# Mutating an antibody Fv against a DUF721 domain-containing protein

The antibody covered a mostly helical surface of a DUF721 domain-containing protein from a Bacteroidota bacterium, where hydrophobic side chains lay among charged and polar ones. All structures and binding effects described here were computed, not measured.

Target sequence: MSDIKPLGKVLEDLLQMYRLKSKVNEVNLTRDWEAIVGPLIAKKTEKIVLKNGVLHITISSAPLKQELRYSKDQILSLIEERFGKGYVTGLEVH

Starting antibody: VH: EVQLVESGPALVKPTQTLTLTCSFSGFSLSTRLSGISWIRQPPGKALEWLALIEAYGDDEYITYSSSLKTRLTISKDTSKSQVVLTMTNMDPVDTATYYCARNLNVGGVIYHAFELWGRGTLVTVSS VL: QPVLTQPPSASGTPGQRVTISCSGSSSNIGIYDVSWYQQVPGTAPKLLIYGKNNRPSGVPDRFSGSKSATSASLAISGLQSEDEADYYCAAYDGGGDTFTVFGGGTKLTVL

Backbone model:
Amino acid sequence: MSDIKPLGKVLEDLLQMYRLKSKVNEVNLTRDWEAIVGPLIAKKTEKIVLKNGVLHITISSAPLKQELRYSKDQILSLIEERFGKGYVTGLEVH
Amino acid sequence: EVQLVESGPALVKPTQTLTLTCSFSGFSLSTRLSGISWIRQPPGKALEWLALIEAYGDDEYITYSSSLKTRLTISKDTSKSQVVLTMTNMDPVDTATYYCARNLNVGGVIYHAFELWGRGTLVTVSS
Amino acid sequence: QPVLTQPPSASGTPGQRVTISCSGSSSNIGIYDVSWYQQVPGTAPKLLIYGKNNRPSGVPDRFSGSKSATSASLAISGLQSEDEADYYCAAYDGGGDTFTVFGGGTKLTVL
């Protein structure tokens, strides 16, 4: 019966695994970002962070920020096509 | 109707600078993220990409063919709906049909594909 | 010398399926999607395939594209006499300073 884990320990292990997977996914998204959005948006992207399943993009141009917000569905579709379902659950532009 | 039209000289002498203008209608660089490329094709030969400008209002990204980049300059004039290419030190091997083409935009995302092409303009370089 | 390699010619008879290959590298086709163009002599190129296997409006579904590793293929099923044209592949290249590279082209003859 030494194999039984407390519920709190099981939850901590799952959170650790989720955080590691999220960091790997963030690295892959950063690596492939230009291929997904094109060179202008990629050049103007200052920061890419994947947090709680949501991709957070910091854009240095106010007009492009608004264009990218209108493009959310297409970008999410391209991420799904490239990496599979559930890779991200949303996109936020800052 | 969306259109691209190339204009420029039909004949250029060796060493001269070529200036080509791509005039477009049916869209604006100020209202949608757009990519415009110049591509050339010598008679009976393959397509060769020359330059790209991606633009949205005053924001732009410009890049050139690595083999030709010292000879090329691309610029935009948003108010005139034009993109201009200059190519210095023309040589008879630069004789080609020159096209401007617009990158495909689906859902606000620019693809590395050319959905719309001008009819092309033949430029002959001869003494 | 084109960065992407295509066979210089291909042929088929009406109704057949023909494939045209496009060989690249890890810096282009290995990372980026391939686009395909049809060029009827004396005219500008026309986009056939973009992205994974998307067709612009007006391109029939008998045209399809695929890629594996660093190679891509255009398939034309139900070959028709009007398919006689030059075909070009293109991709973005992240390994050089050149953003778009074209294949050398394939002349398709319908017999």
């Amino acid at each position: 019966m030494s194999d039984i884990k407390p519920l709190g320990k099981v939850l901590e292990d799952l959170l650790q695994m989720y955080r590691l997977k999220s960091k790997v996914n963030e690295v892959n998204l950063t690596r492939d970002w230009e291929a997904i959005v094109g060179p202008l948006i990629a050049k103007k992207t200052e920061k890419i962070v994947l947090k709680n399943g949501v991709l957070h993009i910091t854009i240095s141009s106010a007009p492009l920020k608004q264009e990218l917000r209108y493009s959310k569905d297409q970008i999410l579709s391209l991420i799904e096509e490239r990496f599979g379902k559930g890779y991200v659950t949303g996109l936020e532009v800052h | 109707e969306v259109q691209l039209v190339e204009s420029g000289p039909a004949l250029v002498k060796p060493t001269q600078t070529l200036t080509l203008t791509c005039s477009f209608s049916g869209f604006s660089l100020s209202t949608r993220l757009s990519g415009i490329s110049w591509i050339r094709q010598p008679p009976g030969k393959a397509l060769e990409w020359l330059a790209l400008i991606e633009a949205y209002g005053d924001d732009e990204y410009i890049t050139y063919s690595s083999s030709l980049k010292t000879r090329l300059t691309i610029s935009k004039d948003t108010s005139k709906s034009q993109v201009v290419l200059t190519m210095t030190n023309m040589d008879p091997v630069d004789t080609a049909t020159y096209y401007c083409a617009r990158n495909l935009n689906v859902g606000g995302v620019i693809y590395h594909a050319f959905e719309l092409w001008g009819r092309g303009t033949l430029v002959t370089v001869s003494s | 010398q084109p960065v992407l390699t295509q066979p210089p010619s291909a042929s088929g008879t009406p109704g057949q399926r023909v494939t045209i290959s496009c060989s690249g590298s890890s810096s282009n086709i290995g990372i980026y999607d391939v686009s395909w163009y049809q060029q009827v002599p004396g005219t500008a190129p026309k986009l056939l395939i973009y992205g994974k296997n998307n067709r612009p409006s007006g391109v029939p579904d008998r045209f399809s594209g695929s890629k594996s590793a660093t190679s891509a293929s255009l398939a034309i099923s139900g070959l028709q006499s009007e398919d006689e044209a030059d075909y070009y592949c293109a991709a973005y290249d992240g390994g050089g300073d050149t953003f778009t590279v074209f294949g050398g082209g394939t002349k398709l003859t319908v017999l």

Residues are numbered sequentially along each chain, not by an antibody numbering scheme. Each design was compared with the reference, the best design up to that point, beginning with the starting antibody.

## Design 1: heavy-chain Asp59 to Asn and Val109 to Ala

Together, heavy-chain Asp59 to Asn and Val109 to Ala seemed to diminish predicted affinity. In CDR-H2, Asp59 had formed a salt bridge with target Lys44, hydrogen-bonded to Ser61 and rested against Leu40 and Leu64. The neutral Asn held no steady contact. In CDR-H3, Ala touched target Val37 instead of Gln74 and Leu78. The pose also shifted, and either the lost charge or the lost bulk could have been responsible.

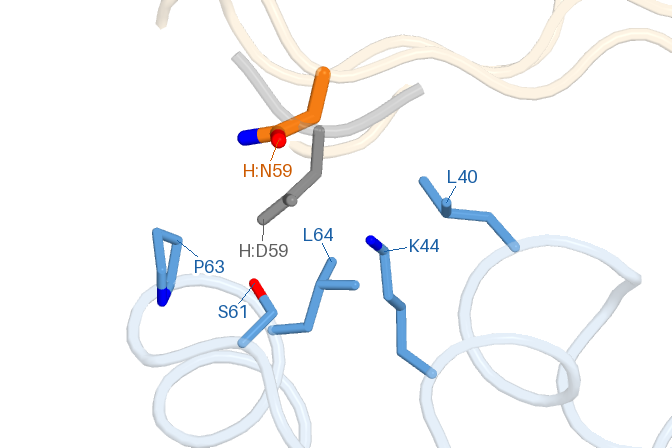
Heavy-chain Asp59 to Asn, with the old side chain in gray, the new one in orange, and target residues including Leu40, Lys44 and Ser61 in blue. Dashes in these pictures mark polar contacts in a single prediction; the text goes by what most predictions agree on, which may be fewer bonds.

## Design 2: light-chain Ile31 to Arg and Tyr32 to Phe

Once light-chain Ile31 to Arg and Tyr32 to Phe were in the sequence, predicted affinity was higher. These CDR-L1 positions kept their partners: the backbone at 31 still bonded to target Arg82, and the ring at 32 still lay against Ala35. The contacts therefore did not explain the gain. This design became the reference.

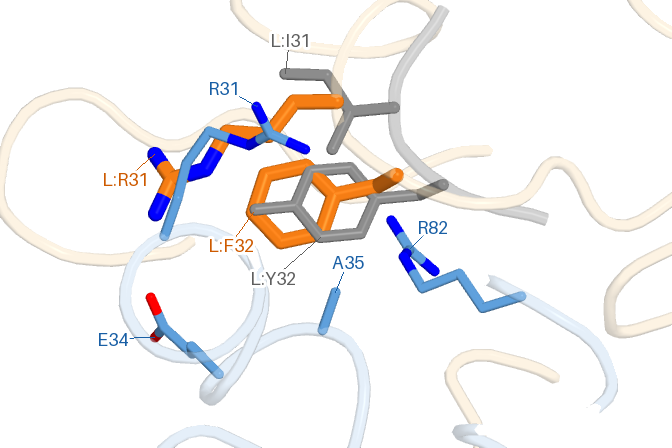
Light-chain Ile31 to Arg and Tyr32 to Phe, beside target Arg31, Glu34, Ala35 and Arg82.

## Design 3: heavy-chain Glu54 to Leu and light-chain Phe32 to Tyr

Engineered into the reference, heavy-chain Glu54 to Leu and light-chain Phe32 to Tyr greatly loosened modelled binding, and the antibody could not be placed reliably. Glu54, in CDR-H2, had lain against target Pro39 and Leu40 and hydrogen-bonded to the Leu40 backbone. A Leu side chain cannot make that bond. This was the likelier cause, since the starting antibody had accommodated Tyr at light-chain 32.

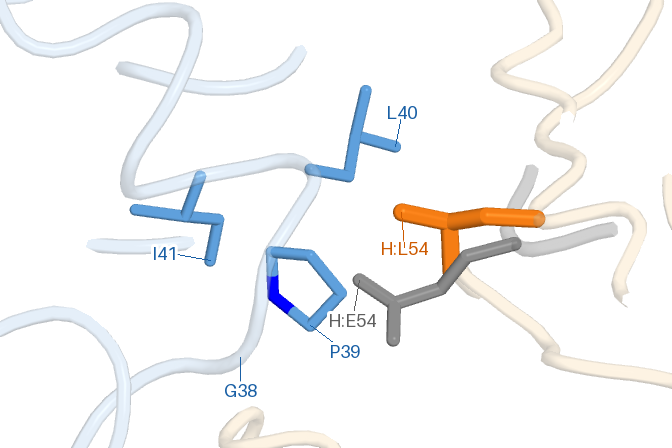
Heavy-chain Glu54 to Leu, overlaid on the earlier pose beside target Pro39, Leu40 and Ile41.

## Design 4: heavy-chain His112 to Tyr and light-chain Phe32 to Tyr

Per the model, binding moved downward after heavy-chain His112 to Tyr and light-chain Phe32 to Tyr. His112, in CDR-H3, had no lasting contact, whereas its replacement reached target Ala35 and Pro39 and bonded to the Glu34 backbone. The light-chain ring stayed on Ala35. Added contacts thus brought no predicted benefit.

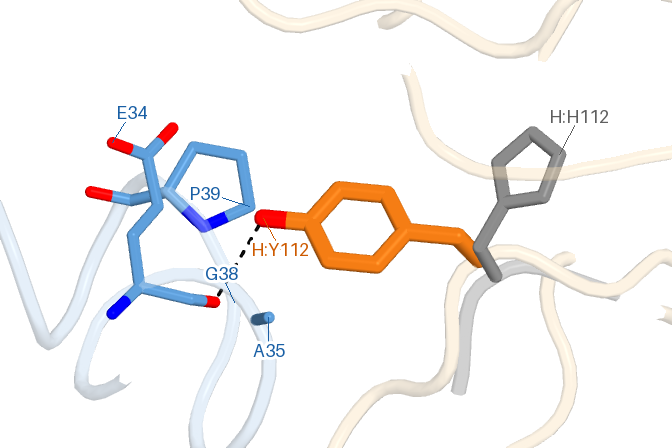
Heavy-chain His112 to Tyr, near target Glu34, Ala35, Gly38 and Pro39.

## Design 5: heavy-chain Ser30 to Gly and His112 to Tyr

In this binder, heavy-chain Ser30 to Gly and His112 to Tyr reduced predicted binding. Position 30, in CDR-H1, had no steady target contact in either form. Tyr112 bonded to both the backbone and side chain of target Glu34 and touched Ala35, Gly38 and Pro39. Two losses with different partner mutations suggested that the larger ring carried a cost, although the contacts did not reveal it.

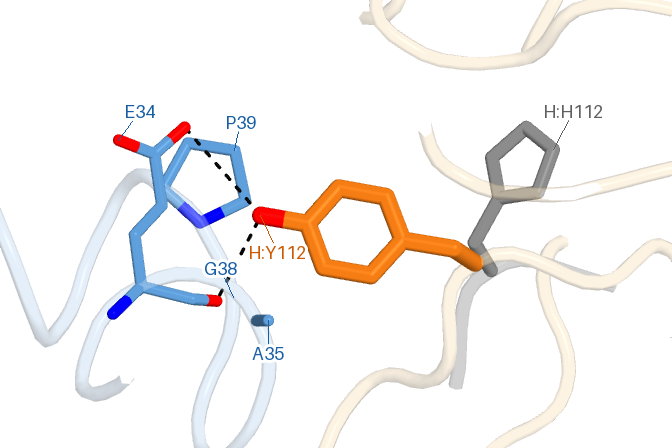
Heavy-chain His112 to Tyr, with target Glu34, Ala35, Gly38 and Pro39.

## Design 6: heavy-chain Tyr56 to Phe and light-chain Phe32 to Tyr

Heavy-chain Tyr56 to Phe with light-chain Phe32 to Tyr appeared to weaken computed affinity. One ring lost a hydroxyl and the other gained one. The CDR-H2 ring still covered target Pro63, Leu64 and Glu67, and the light-chain ring still met Ala35, leaving the decline unexplained.

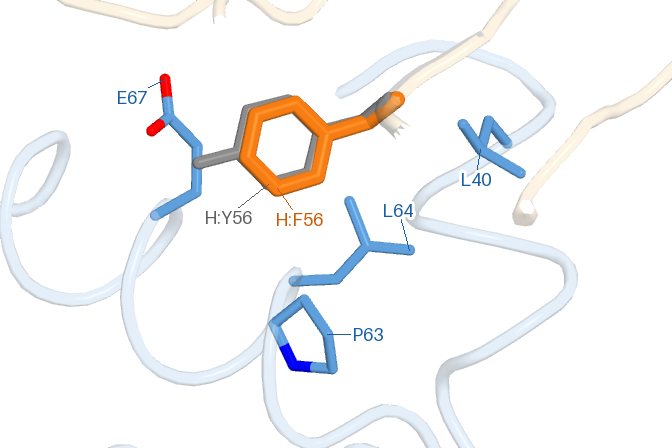
Heavy-chain Tyr56 to Phe, beside target Pro63, Leu64 and Glu67.

## Design 7: heavy-chain Arg32 to Gln and Leu33 to Gly

With heavy-chain Arg32 to Gln and Leu33 to Gly in place, predicted affinity was much lower. Neither Arg nor Gln at 32 engaged the target steadily, but Leu33 had packed against target Ile41. Gly removed that hydrophobic contact and may also have made CDR-H1 more flexible, so it was the more plausible cause.

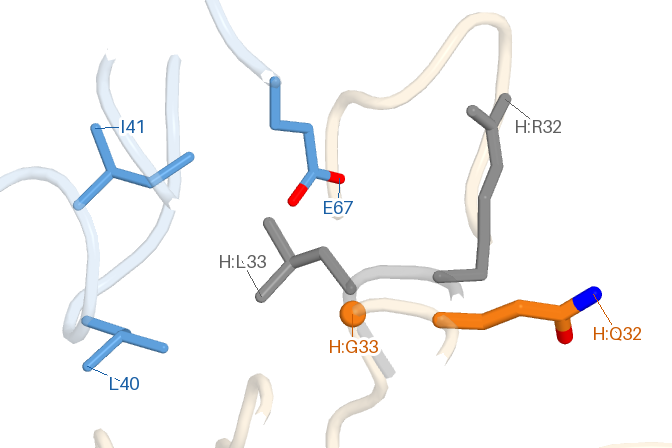
Heavy-chain Leu33 to Gly and Arg32 to Gln, with target Leu40, Ile41 and Glu67.

## Design 8: heavy-chain Val109 to Ile and light-chain Asn54 to Lys

Introduced into the reference, heavy-chain Val109 to Ile and light-chain Asn54 to Lys tightened modelled binding. Ile, one carbon larger than Val, kept target Gln74 and Leu78 and also reached Val37, Ser71 and Ile75. In CDR-L2, Asn54 had only grazed target Glu81, whereas the longer, positive Lys formed a salt bridge with it.

Elsewhere, heavy-chain Tyr56 gained a hydrogen bond to target Glu67, while heavy-chain Gly108 lost its backbone bond to Ser71. Fuller packing and charge pairing could both have helped. The two mutations were carried forward in the new reference.

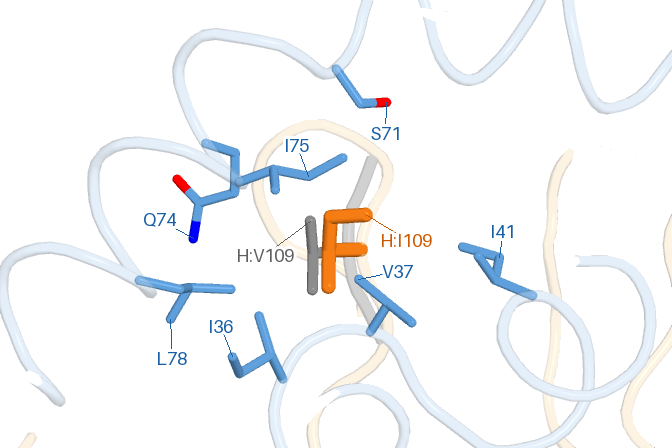
Heavy-chain Val109 to Ile, among target Val37, Ser71, Gln74, Ile75 and Leu78.

## Design 9: heavy-chain Gly107 to Arg and Gly108 to Asp

Modelled binding fell sharply after heavy-chain Gly107 to Arg and Gly108 to Asp. The backbone bond from position 107 to target Ser71 disappeared, as did the bond from heavy-chain Tyr111 to target Gln74. The new Arg only brushed the surface, and the Asp found no stable partner. Glycine permits close approach and unusual backbone angles, which this stretch of CDR-H3 may have needed.

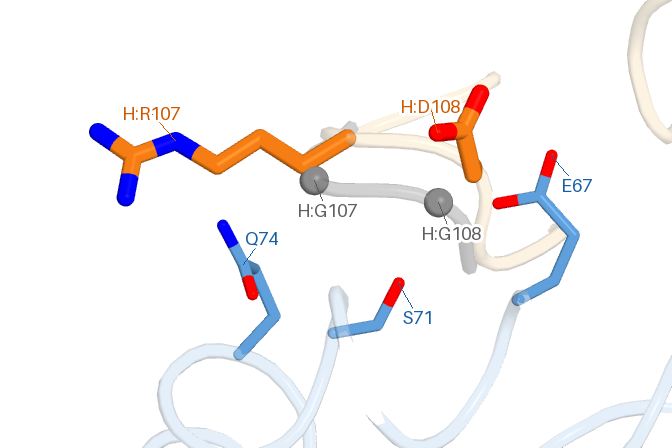
Heavy-chain Gly107 to Arg and Gly108 to Asp, near target Glu67, Ser71 and Gln74.

## Design 10: heavy-chain Gly108 to Leu and light-chain Thr98 to Ser

Heavy-chain Gly108 to Leu and light-chain Thr98 to Ser strongly reduced predicted binding. The new Leu reached target Glu67, Leu68 and Ser71, but heavy-chain Gly107 lost its bond to Ser71, and heavy-chain Ile109 left Ser71 and Ile75. The added bulk apparently displaced its neighbors. In CDR-L3, Ser also failed to keep the bond from Thr98 to target Glu34.

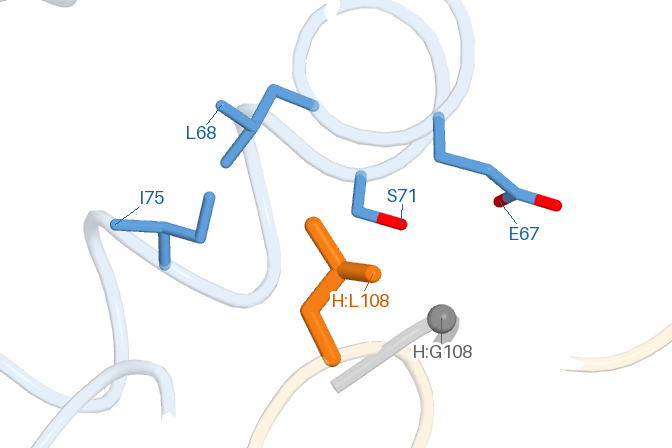
Heavy-chain Gly108 to Leu, beside target Glu67, Leu68, Ser71 and Ile75.

## Design 11: heavy-chain Glu54 to Arg and light-chain Tyr92 to Phe

Heavy-chain Glu54 to Arg with light-chain Tyr92 to Phe seemed to diminish predicted affinity severely, leaving no trustworthy pose. Tyr92, in CDR-L3, had rested on target Pro39, and its replacement merely lacked a hydroxyl. The charge reversal at 54 was more drastic, because Arg cannot accept a hydrogen bond as Glu does. Together with design 3, this pointed to a need for Glu beside the target Leu40 backbone, though neither mutation was tested alone.

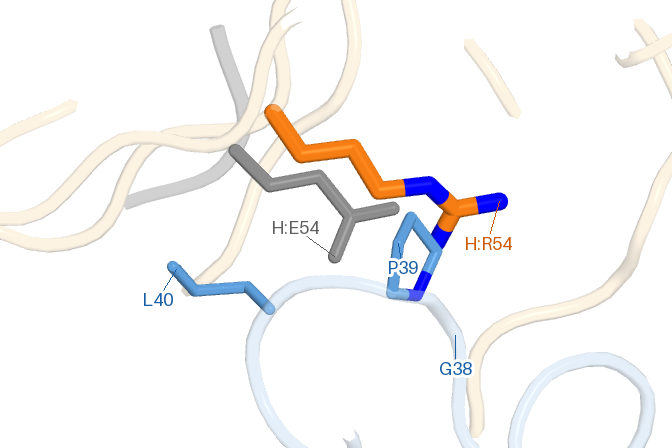
Heavy-chain Glu54 to Arg, with target Gly38, Pro39 and Leu40.

## Design 12: heavy-chain Val106 to Ser and Gly107 to Arg

Once heavy-chain Val106 to Ser and Gly107 to Arg were present, expected affinity was lower. Position 106 skimmed target Gln74 before and after. This time Arg107 kept the backbone bond to target Ser71 and added a bond to Gln74, but heavy-chain Tyr56 lost contact with target Glu67. Arg could thus fit at 107, perhaps at a cost elsewhere in the interface.

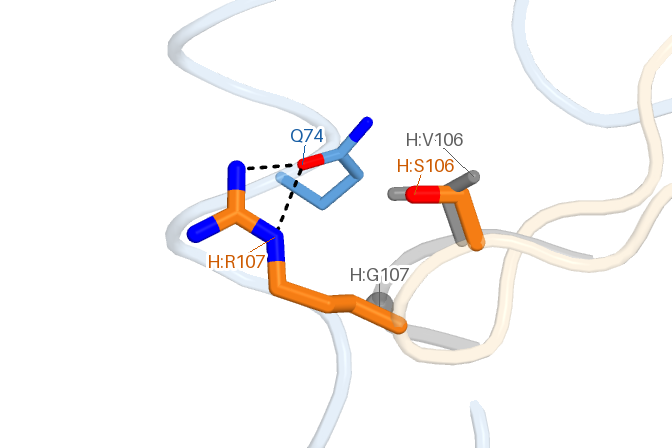
Heavy-chain Gly107 to Arg and Val106 to Ser, beside target Gln74.

## Design 13: heavy-chain Tyr111 to Arg and light-chain Thr98 to Ser

Built into the reference, heavy-chain Tyr111 to Arg and light-chain Thr98 to Ser loosened predicted binding. Arg retained the contact with target Leu78 but not the tyrosine's hydrogen bond to Gln74. Ser again lost the bond to target Glu34, possibly because the methyl group of Thr helped orient the hydroxyl. Either loss could have mattered.

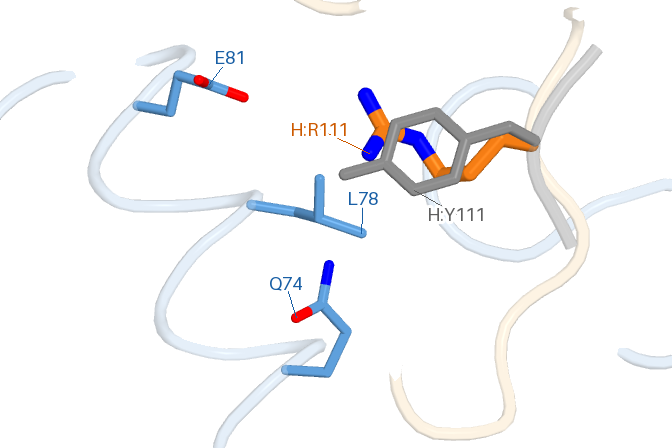
Heavy-chain Tyr111 to Arg, near target Gln74, Leu78 and Glu81.

## Design 14: heavy-chain Tyr56 to Leu and Tyr61 to Phe

Per the model, binding moved neither clearly up nor down after heavy-chain Tyr56 to Leu and Tyr61 to Phe. Leu56 still covered target Pro63, Leu64 and Glu67, though without the hydrogen bond, and Phe61 kept target Pro39, Leu40 and Lys43. Heavy-chain Arg32 gained a salt bridge to Glu67, which may have compensated. Neither hydroxyl appeared essential here, and the reference was retained.

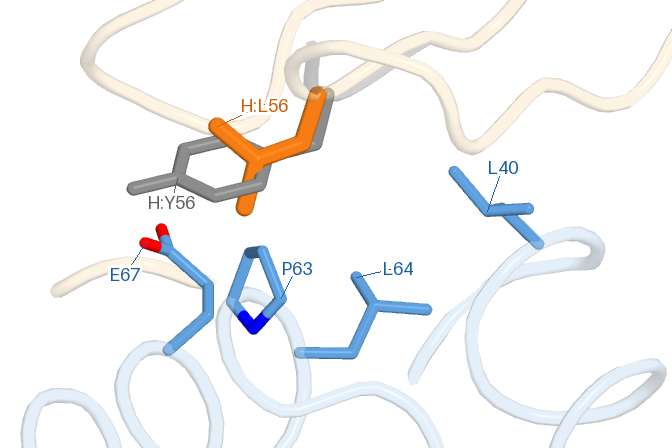
Heavy-chain Tyr56 to Leu, beside target Pro63, Leu64 and Glu67.

## Design 15: heavy-chain Leu33 to Phe and Tyr61 to Leu

In this antibody, heavy-chain Leu33 to Phe and Tyr61 to Leu greatly reduced computed binding. Phe33 touched target Leu40 as well as Ile41, and Leu61 kept the tyrosine's partners. However, heavy-chain Tyr56 lost target Glu67 and heavy-chain Asp59 lost Leu40. Crowding at 33 or the missing flat ring at 61 may have disturbed the seating of CDR-H2.

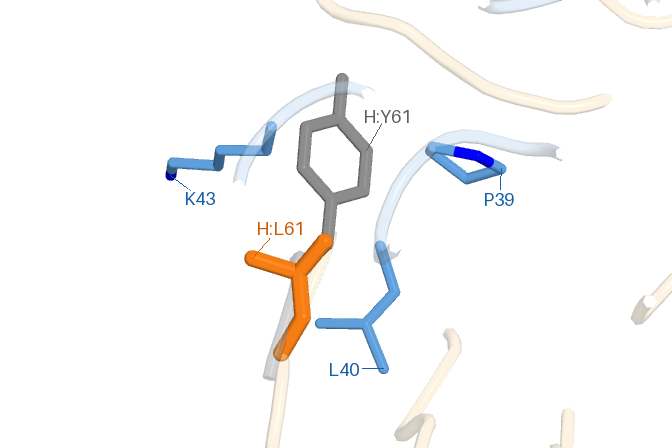
Heavy-chain Tyr61 to Leu, against target Pro39, Leu40 and Lys43.

## Design 16: heavy-chain Arg32 to Thr and light-chain Phe32 to Tyr

Heavy-chain Arg32 to Thr with light-chain Phe32 to Tyr seemed to enhance predicted affinity. The heavy-chain position had no steady contact before or after. The restored light-chain Tyr kept target Ala35 and now also packed against and hydrogen-bonded to Glu34, while light-chain Arg31 bonded to the backbone of target Arg31. Tyr had not bonded to Glu34 in designs 4 and 6, so any benefit probably depended on its surroundings. This design became the reference.

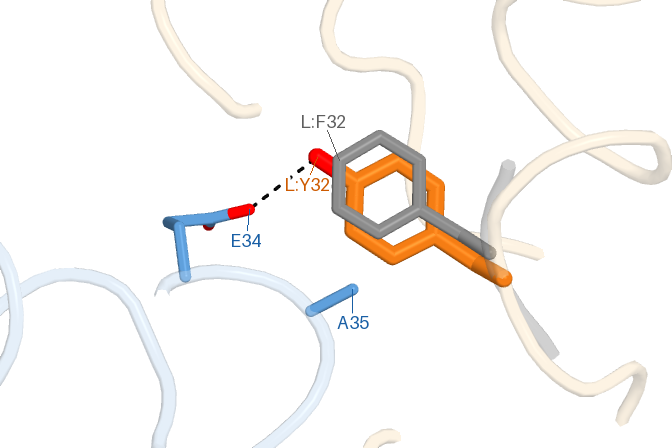
Light-chain Phe32 to Tyr, beside target Glu34 and Ala35.

## The resulting antibody

Design 16 was the best overall, with a confidently modelled interface and far better predicted binding than the starting antibody. It carried heavy-chain Arg32 to Thr and Val109 to Ile, and light-chain Ile31 to Arg and Asn54 to Lys. Light-chain 32 had returned to its original Tyr.

Final antibody: VH: EVQLVESGPALVKPTQTLTLTCSFSGFSLSTTLSGISWIRQPPGKALEWLALIEAYGDDEYITYSSSLKTRLTISKDTSKSQVVLTMTNMDPVDTATYYCARNLNVGGIIYHAFELWGRGTLVTVSS VL: QPVLTQPPSASGTPGQRVTISCSGSSSNIGRYDVSWYQQVPGTAPKLLIYGKNKRPSGVPDRFSGSKSATSASLAISGLQSEDEADYYCAAYDGGGDTFTVFGGGTKLTVL

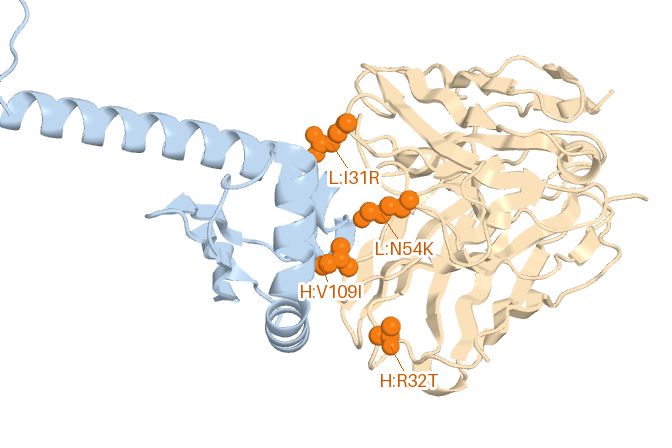
The whole final complex, with the target in pale blue, the antibody in pale orange and side chains that differ from the start as orange spheres.

## What this target wanted from a binder

Because mutations came in pairs, preferences at single positions remained inferences. Around target Pro39 to Lys44, the predictions favored heavy-chain Glu54 bonding to the Leu40 backbone, Asp59 pairing with Lys44, Leu33 against Ile41 and an aromatic ring at 61. Heavy-chain 56 supplied hydrophobic cover for target Pro63 and Leu64.

Along the target helix from Ser71 to Leu78, they favored Gly at heavy-chain 107 and 108, Ile at 109 and a hydrogen-bonding Tyr at 111. On the light chain, they favored Lys54 opposite target Glu81, Arg31 with its backbone bonded to target Arg82, and the hydroxyls of Tyr32 and Thr98 near target Glu34.

The predictions argued against replacing heavy-chain Glu54 or Asp59, adding bulk at 107, 108 or 112, and making Leu33 much smaller or larger. They also disfavored Ser at light-chain 98. New contacts alone were a poor guide, especially when they came at the expense of existing ones.